Designing a minibinder against a Flavobacteriaceae DsbD N-terminal domain protein

The target is a thiol:disulfide interchange protein DsbD N-terminal domain-containing protein from Flavobacteriaceae.

Target sequence: MSFYNIIWCLLFSLLCCQQKQFVRLVDDDIKINKQDEVISITIPFEILEGYHIQALSETLDNLIPTEITFDPPYGSHVIKYEFVNVHYDTVILNKITHRVLSKEFDVIVTLKYDRDVEHKNLKLEGNLYYQTCNDRQCFFPRMYSFGVTF

Starting binder sequence: MVYIKEVKVKFSEKQNMWELEFTLSDLPKPQYLFFTSLEDALKVLEAAKKGIGGGEFDPDKFESL

In silico complex, binder last:
């Protein structure tokens, strides 16, 4: 085992905590609208140029459709969520039609506070599970973990 | 630590692409890559076979063609 293999193992261990992402949350464009005990959070995402991710329904074997989940903070719960401002696209990859998302999309999540709960500096955690393709290949599925303070 | 246990290649008629199936340690389901060309799929297959039993799985190594 060479010295370079040992260095690679150490660097790889640091990288194993973070998988490269093709999608990012646009923090500066998060919108929070609070009215009574209902909170609407608009969470904007950007997709890396030159790539697309599978849309919300899967018709192809072993390709993962885009899915989002939320872990609301103690004292609140998710009422609903929806994908909005979505750049839907149809891409033909090697003569097969893929329904995809490209460029950007938003997710609006609606939360409700439980009565009598302190509601300052709460954090909504979420996970985006998706699979990315470009013109030549489809990459391993990704899990993008994110948080929004509200 | 996740490592490669097995890698297989086949042509997927549904995707019309070459499918690589990675069986990984500590994961209950295989992970899949797809390529439009056989040449790219075979390069990745060769690299993946060299990694069986050799070290921790690095997905970036198989995605930067």
């Amino acid at each position: 085992m060479s010295f370079y293999n040992i260095i690679w193992c150490l660097l790889f261990s640091l990288l194993c905590c973070q998988q490269k992402q093709f999608v990012r949350l646009v923090d500066d464009d998060i919108k929070i609208n609070k009215q009574d005990e209902v909170i609407s959070i608009t969470i904007p995402f950007e997709i890396l140029e030159g790539y697309h991710i599978q849309a919300l329904s899967e018709t192809l074997d072993n390709l993962i459709p885009t899915e989002i989940t939320f872990d609301p903070p103690y004292g609140s719960h998710v009422i609903k969520y929806e994908f909005v401002n979505v750049h839907y696209d149809t891409v033909i990859l090697n003569k097969i039609t893929h329904r995809v998302l490209s460029k950007e999309f938003d997710v609006i999540v609606t939360l409700k506070y439980d009565r009598d709960v302190e509601h300052k500096n709460l954090k909504l955690e979420g996970n985006l599970y998706y699979q990315t393709c470009n013109d030549r290949q489809c990459f391993f599925p990704r899990m993008y973990s994110f948080g929004v303070t509200f | 630590m996740v490592y490669i246990k097995e890698v297989k290649v086949k042509f997927s008629e549904k995707q019309n692409m070459w499918e690589l199936e990675f069986t990984l340690s500590d994961l209950p389901k295989p992970q899949y890559l797809f390529f439009t060309s056989l040449e790219d799929a075979l390069k990745v297959l060769e690299a993946a076979k060299k990694g069986i039993g050799g070290g921790e799985f690095d997905p970036d190594k198989f995605e930067s063609l």

All structures and outcomes here are computed predictions, not measurements.

The first step, K14Q+Q31I, is predicted to enhance affinity. In a binder loop, K14 forms a salt bridge with target D61, whereas Q14 hydrogen-bonds to that residue's backbone and also touches target L60. In strand 3, I31 keeps the contact with target F140 and adds target F12, plausibly because a hydrocarbon side chain suits these rings. Either swap could be responsible, and both enter the reference, the best design so far.

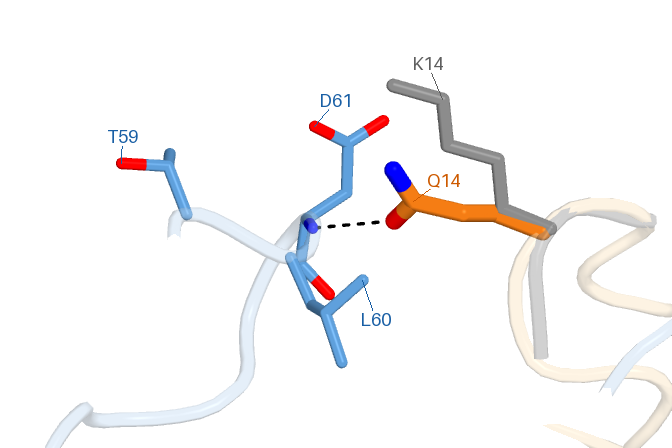
K14Q beside target T59, L60 and D61, with the old binder laid onto the new pose, the old side chain gray, the new one orange and target residues blue. These views use one predicted model apiece and draw its polar contacts as dashes; the text follows the consensus of the predictions, so the two can differ.

According to the prediction, T36Q+P59L makes the binder worse at holding the target. Both sites lie in loops. Q36 keeps the backbone pairing with target R136 but loses threonine's additional hydrogen bond, which may account for the decline. L59 stays against target Q19 and F140 while trading target C16 for L15.

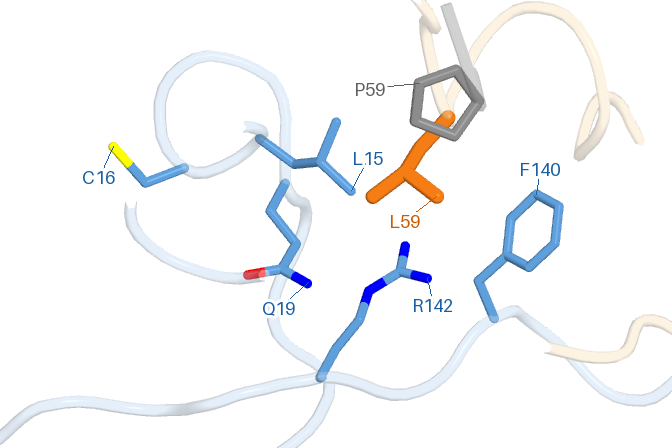
P59L with target L15, C16, Q19, F140 and R142.

The E19Y+F34Q variant's affinity probably sinks below that of the reference. In strand 2, Y19 only grazes target N62, to which E19 hydrogen-bonds. In strand 3, Q34 gains a hydrogen bond to the backbone of N62 and retains target L63 and C138, but may cover them less well than a ring does.

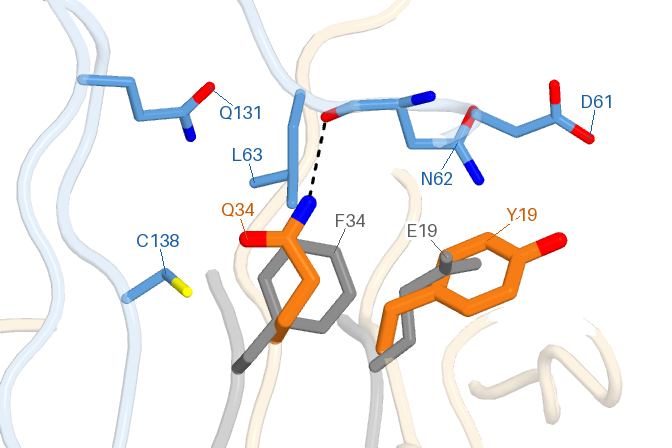
F34Q and E19Y with target D61, N62, L63, Q131 and C138.

F22K+I31R is expected to weaken the complex greatly. Both original strand residues lie against target F140, and I31 also meets target F12. The variant cannot be placed reliably, so its contacts are unknown, but charged side chains are plausibly poor partners for this aromatic surface.

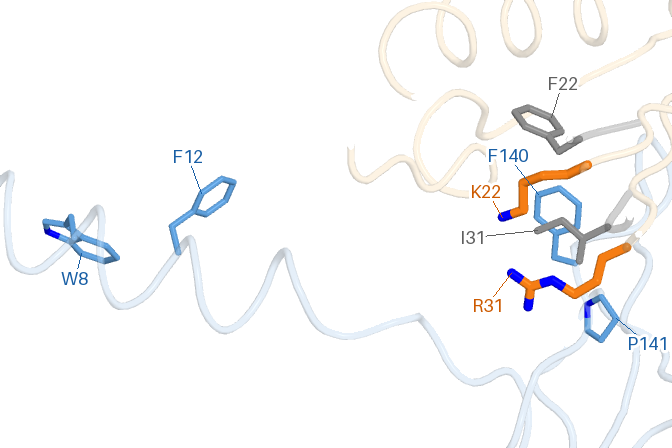
I31R and F22K with target W8, F12, F140 and P141.

Applied to the reference, L27M+D40G yields a looser binder in the model. Loop residue L27 touches target L11 and L15, and helix residue D40 forms a salt bridge with target R136. Neither replacement keeps a stable contact, and glycine may also destabilize the helix.

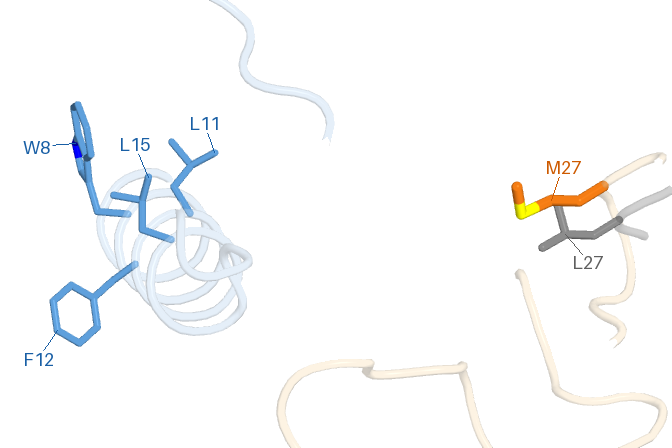
L27M with target W8, L11, F12 and L15.

Y32T+E63W may render the binder far less potent at binding. In the reference, Y32 in strand 3 rests on target N62 and hydrogen-bonds through its backbone to target Q131. Loop residue E63 touches target F139 and F140, hydrogen-bonds to the F140 backbone and pairs with the charge of target R142. No dependable pose emerges to show which swap matters.

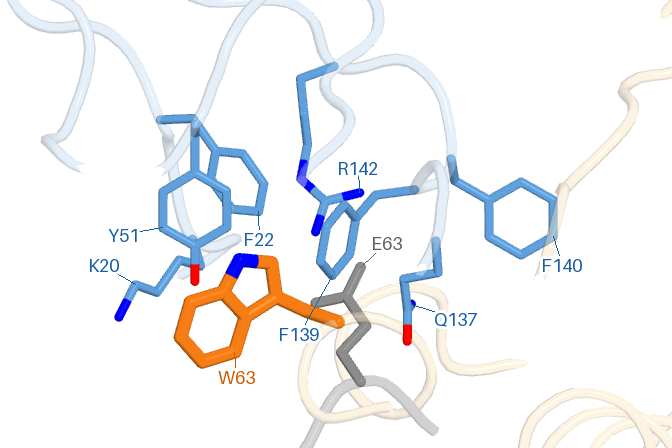
E63W with target K20, F22, Y51, Q137, F139, F140 and R142.

The prediction labels P28E+Y32K strongly affinity-reducing. The swaps put charges in place of a loop proline touching target L11 and the tyrosine against target N62. Losing proline's rigidity could also matter, but the pose is too uncertain to tell.

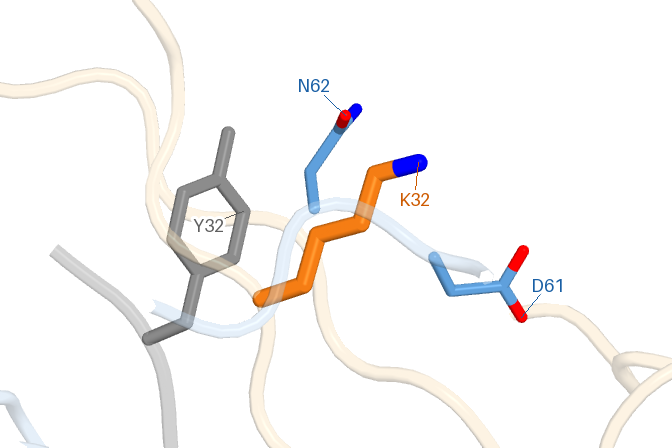
Y32K with target D61 and N62.

By the model's account, Y32D+E63W leaves the binder much worse at holding the target, again without a trustworthy pose. Aspartate is generally unfavorable in strands, and tryptophan cannot form a salt bridge with target R142. Since both W63 variants also change binder position 32, the causes remain entangled.

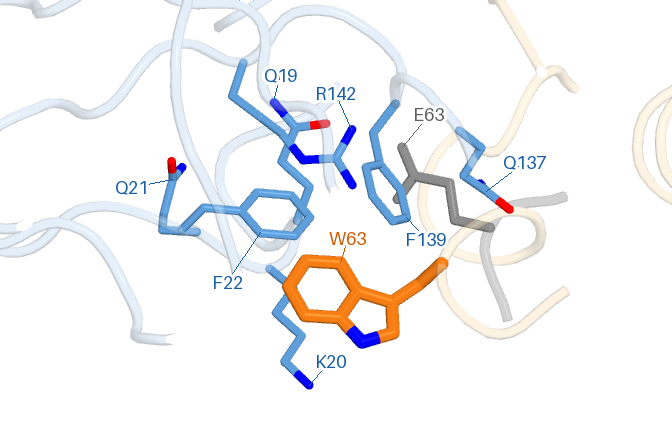
E63W with target Q19, K20, Q21, F22, Q137, F139 and R142.

With Y32H+T36A, affinity probably falls below the reference. H32 preserves tyrosine's contacts with target N62 and Q131, while A36 loses the extra hydrogen bond to target R136, as Q36 does. This suggests a role for the threonine hydroxyl, although the binder also shifts and loses contacts with target W8, L11 and L15.

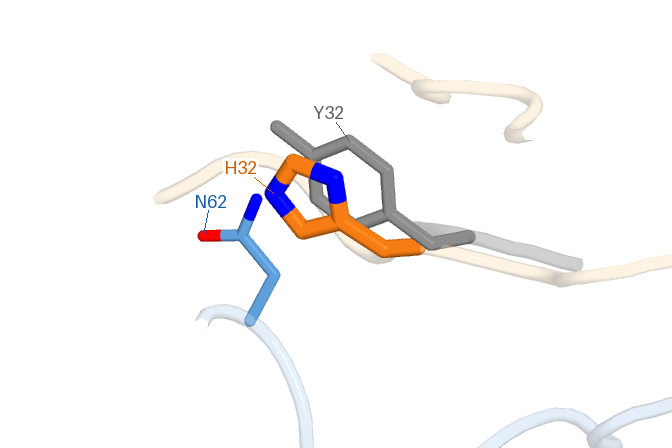
Y32H beside target N62.

Q15L+F34Y is expected to strengthen the complex. The binder's new loop leucine gives up a hydrogen bond to the backbone of target D61 but lies against target L60, D61 and L63, a patch whose leucines should suit it. Y34 keeps target L63 and the backbone pairing with C138, and adds a hydrogen bond to the backbone of target N62. Q34 makes that bond too, so any advantage here may lie in combining it with a ring. Binder S12 also gains a hydrogen bond to D61. Both swaps join the reference, their separate contributions unknown.

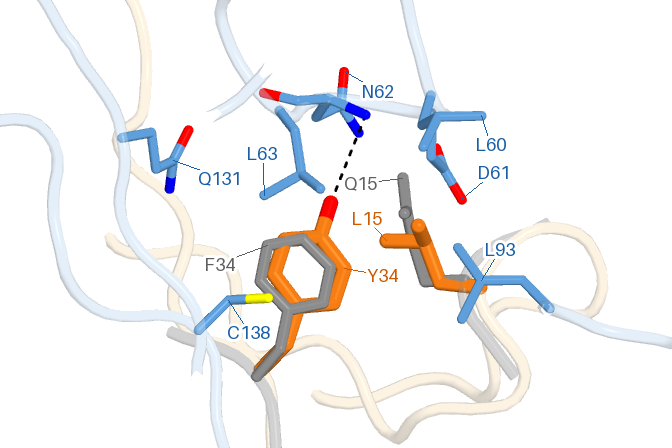
F34Y and Q15L with target L60, D61, N62, L63, L93, Q131 and C138.

Introducing F57Y+L65V yields a looser predicted binder. Loop residue 57 still meets target F140, with no new bond from its hydroxyl. At the binder's end, L65 touches target F22 and F139, whereas V65 merely brushes target R136 and Q137. Either the added polarity or the rearranged tail could contribute.

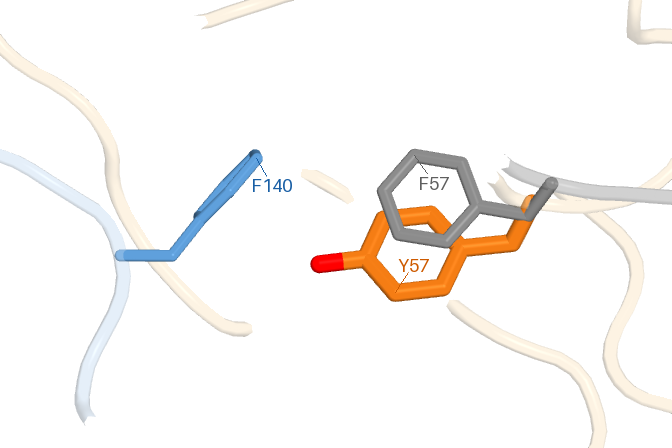
F57Y beside target F140.

M1V+E63K may leave the binder about as potent as the reference. Binder position 1 has no lasting contact either way. K63 abandons target F139, F140 and the R142 salt bridge, instead touching target Q18 and Q19 and reaching R142 through its own backbone. Binder L65 now pairs with the backbone of F140, perhaps compensating. The reference is retained.

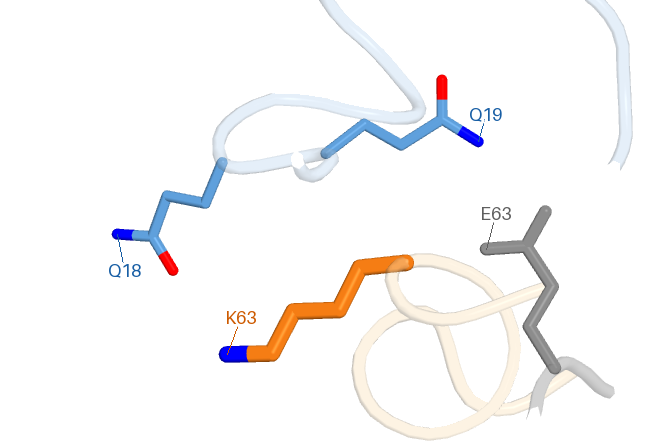
E63K with target Q18 and Q19, the old binder laid onto the new pose.

L15D+F22I is classed as strongly affinity-reducing in the prediction. Binder D15 leaves target L60, D61 and L63 and only skims target L93, N94 and I96, while I22 still reaches target F140. The pose moves, and binder S12 and Q14 lose their hydrogen bonds to D61. An acid plausibly fits badly among leucines and beside another acid.

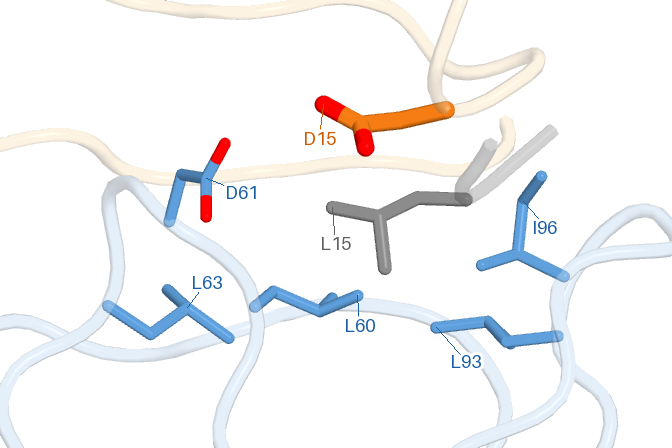
L15D with target L60, D61, L63, L93 and I96.

According to the prediction, Y32A+L65E makes the binder no better or worse at holding the target. A32 loses target N62 but keeps its backbone bond to target Q131, and E65 has no persistent contact. Binder E21 gains a hydrogen bond to N62. Apparently neither the tyrosine ring nor the terminal leucine is indispensable. The reference stays.

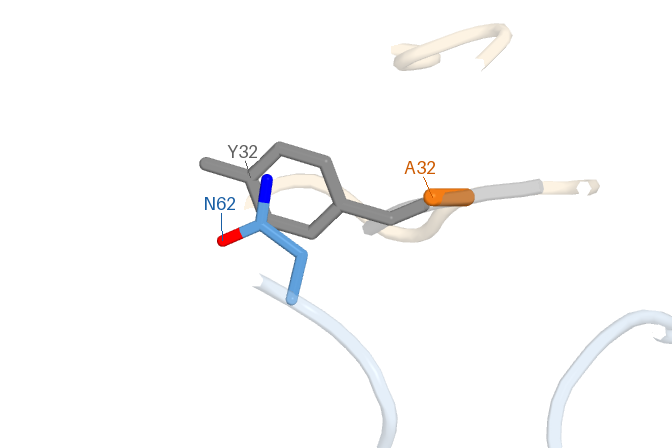
Y32A beside target N62.

The Y32D+L33Y variant's affinity probably drops far below the reference. D32 keeps the same backbone bond as A32. Its strand neighbor Y33 retains target F139 and F140 and adds Q137 and C138, with a hydrogen bond to Q137, while binder Y34 loses its bond to target N62. The contacts hardly explain so large a decline, though a charge at 32 or crowding at 33 might.

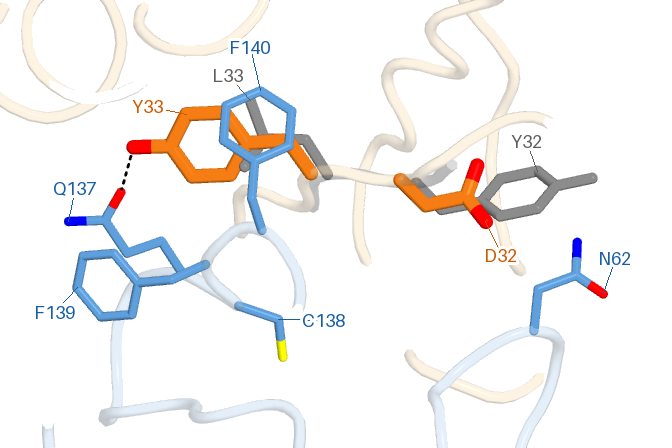
L33Y and Y32D with target N62, Q137, C138, F139 and F140.

Y32I+P59V is expected to weaken the complex severely. I32 touches target N62 but loses the backbone bond to target Q131, and V59 keeps target F140 but loses Q19. Binder F22 and F57 also leave F140, and L33 leaves F139, suggesting that the hydrophobic cluster has loosened.

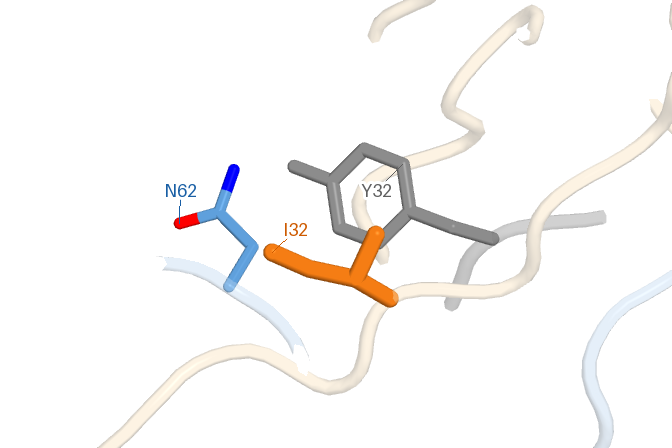
Y32I beside target N62.

In the model, L15I+F22P yields a much looser binder. Binder I15 retains target L60 and L63 but not D61, and P22 loses target F140. The pose shifts, and the hydrogen bonds from binder S12 and Q14 to D61 disappear. Proline lacks a backbone amide hydrogen and may disrupt strand 2, though it is not tested alone.

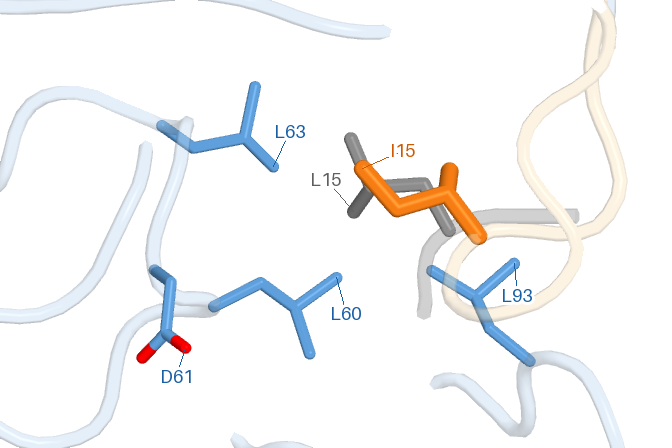
L15I with target L60, D61, L63 and L93.

D26E+F35D may make the binder less potent. Loop position 26 has no regular target contact in either form. In strand 3, D35 still touches target Q137, but binder M17 loses target C138 and L33 loses F139. The ring of F35 may help support these nearby contacts.

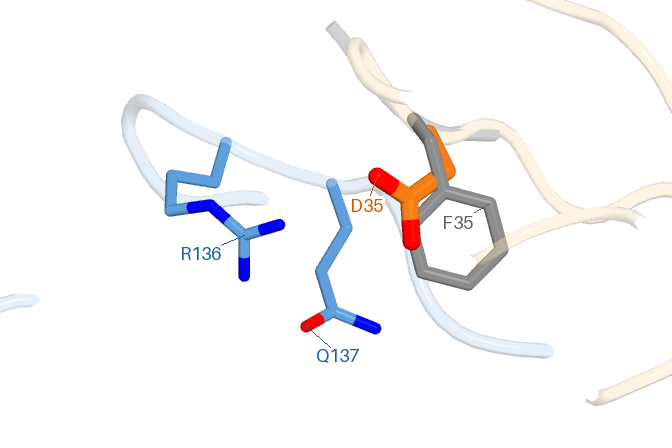
F35D with target R136 and Q137.

The predicted effect of M1W+M17N is to reduce affinity. Binder position 1 again makes no stable contact. In strand 2, M17 lies against target Q137 and C138, while the shorter, polar N17 only grazes target L93 and N94. The binder shifts and loses hydrogen bonds to target D61, suggesting that methionine helps seat the adjoining loop.

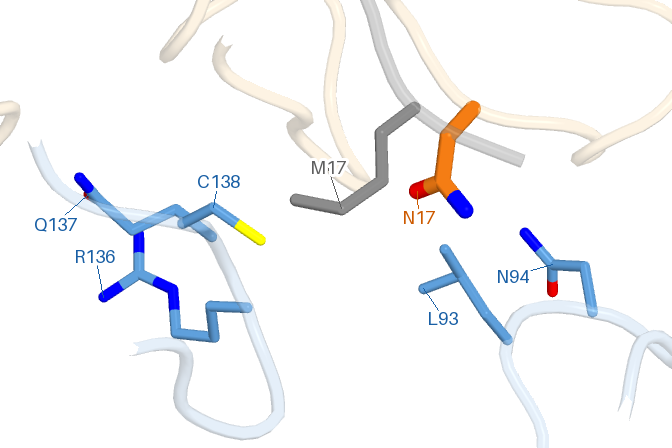
M17N with target L93, N94, R136, Q137 and C138.

The best design overall carries K14Q+Q15L+Q31I+F34Y. It is predicted to bind far better than the starting design, with a confidently modelled interface.

Final binder sequence: MVYIKEVKVKFSEQLNMWELEFTLSDLPKPIYLYFTSLEDALKVLEAAKKGIGGGEFDPDKFESL

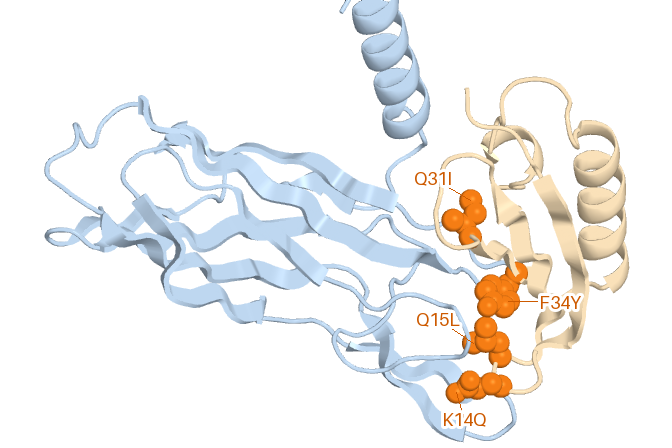
The whole final complex, with the target pale blue, the binder pale orange and side chains that differ from the start as orange spheres.

The predictions favor a binder whose strand 3 and following loop run along target R136 to F140, with backbone pairing from binder Y34 to C138 and from T36 to R136. Position 34 appears best served by a ring that can also hydrogen-bond to target N62, and position 36 by threonine. Around target F139 and F140, they favor nonpolar side chains at binder F22, I31, L33, F57, P59 and F62, with F35 and M17 covering target Q137. At target L60 to L63, they favor leucine at binder position 15, supported by hydrogen bonds from S12 and Q14 to D61 and from E19 to N62.

Binder positions 1, 63 and 65 allow some variation, and position 32 accepts alanine in the pair tested. The predictions disfavor variants with charges at binder positions 15, 22, 31, 32 or 35, threonine or isoleucine at 32, proline at 22, a short polar residue at 17, or a replacement for P59. Because every swap comes with a partner, these preferences remain inferences about the individual positions.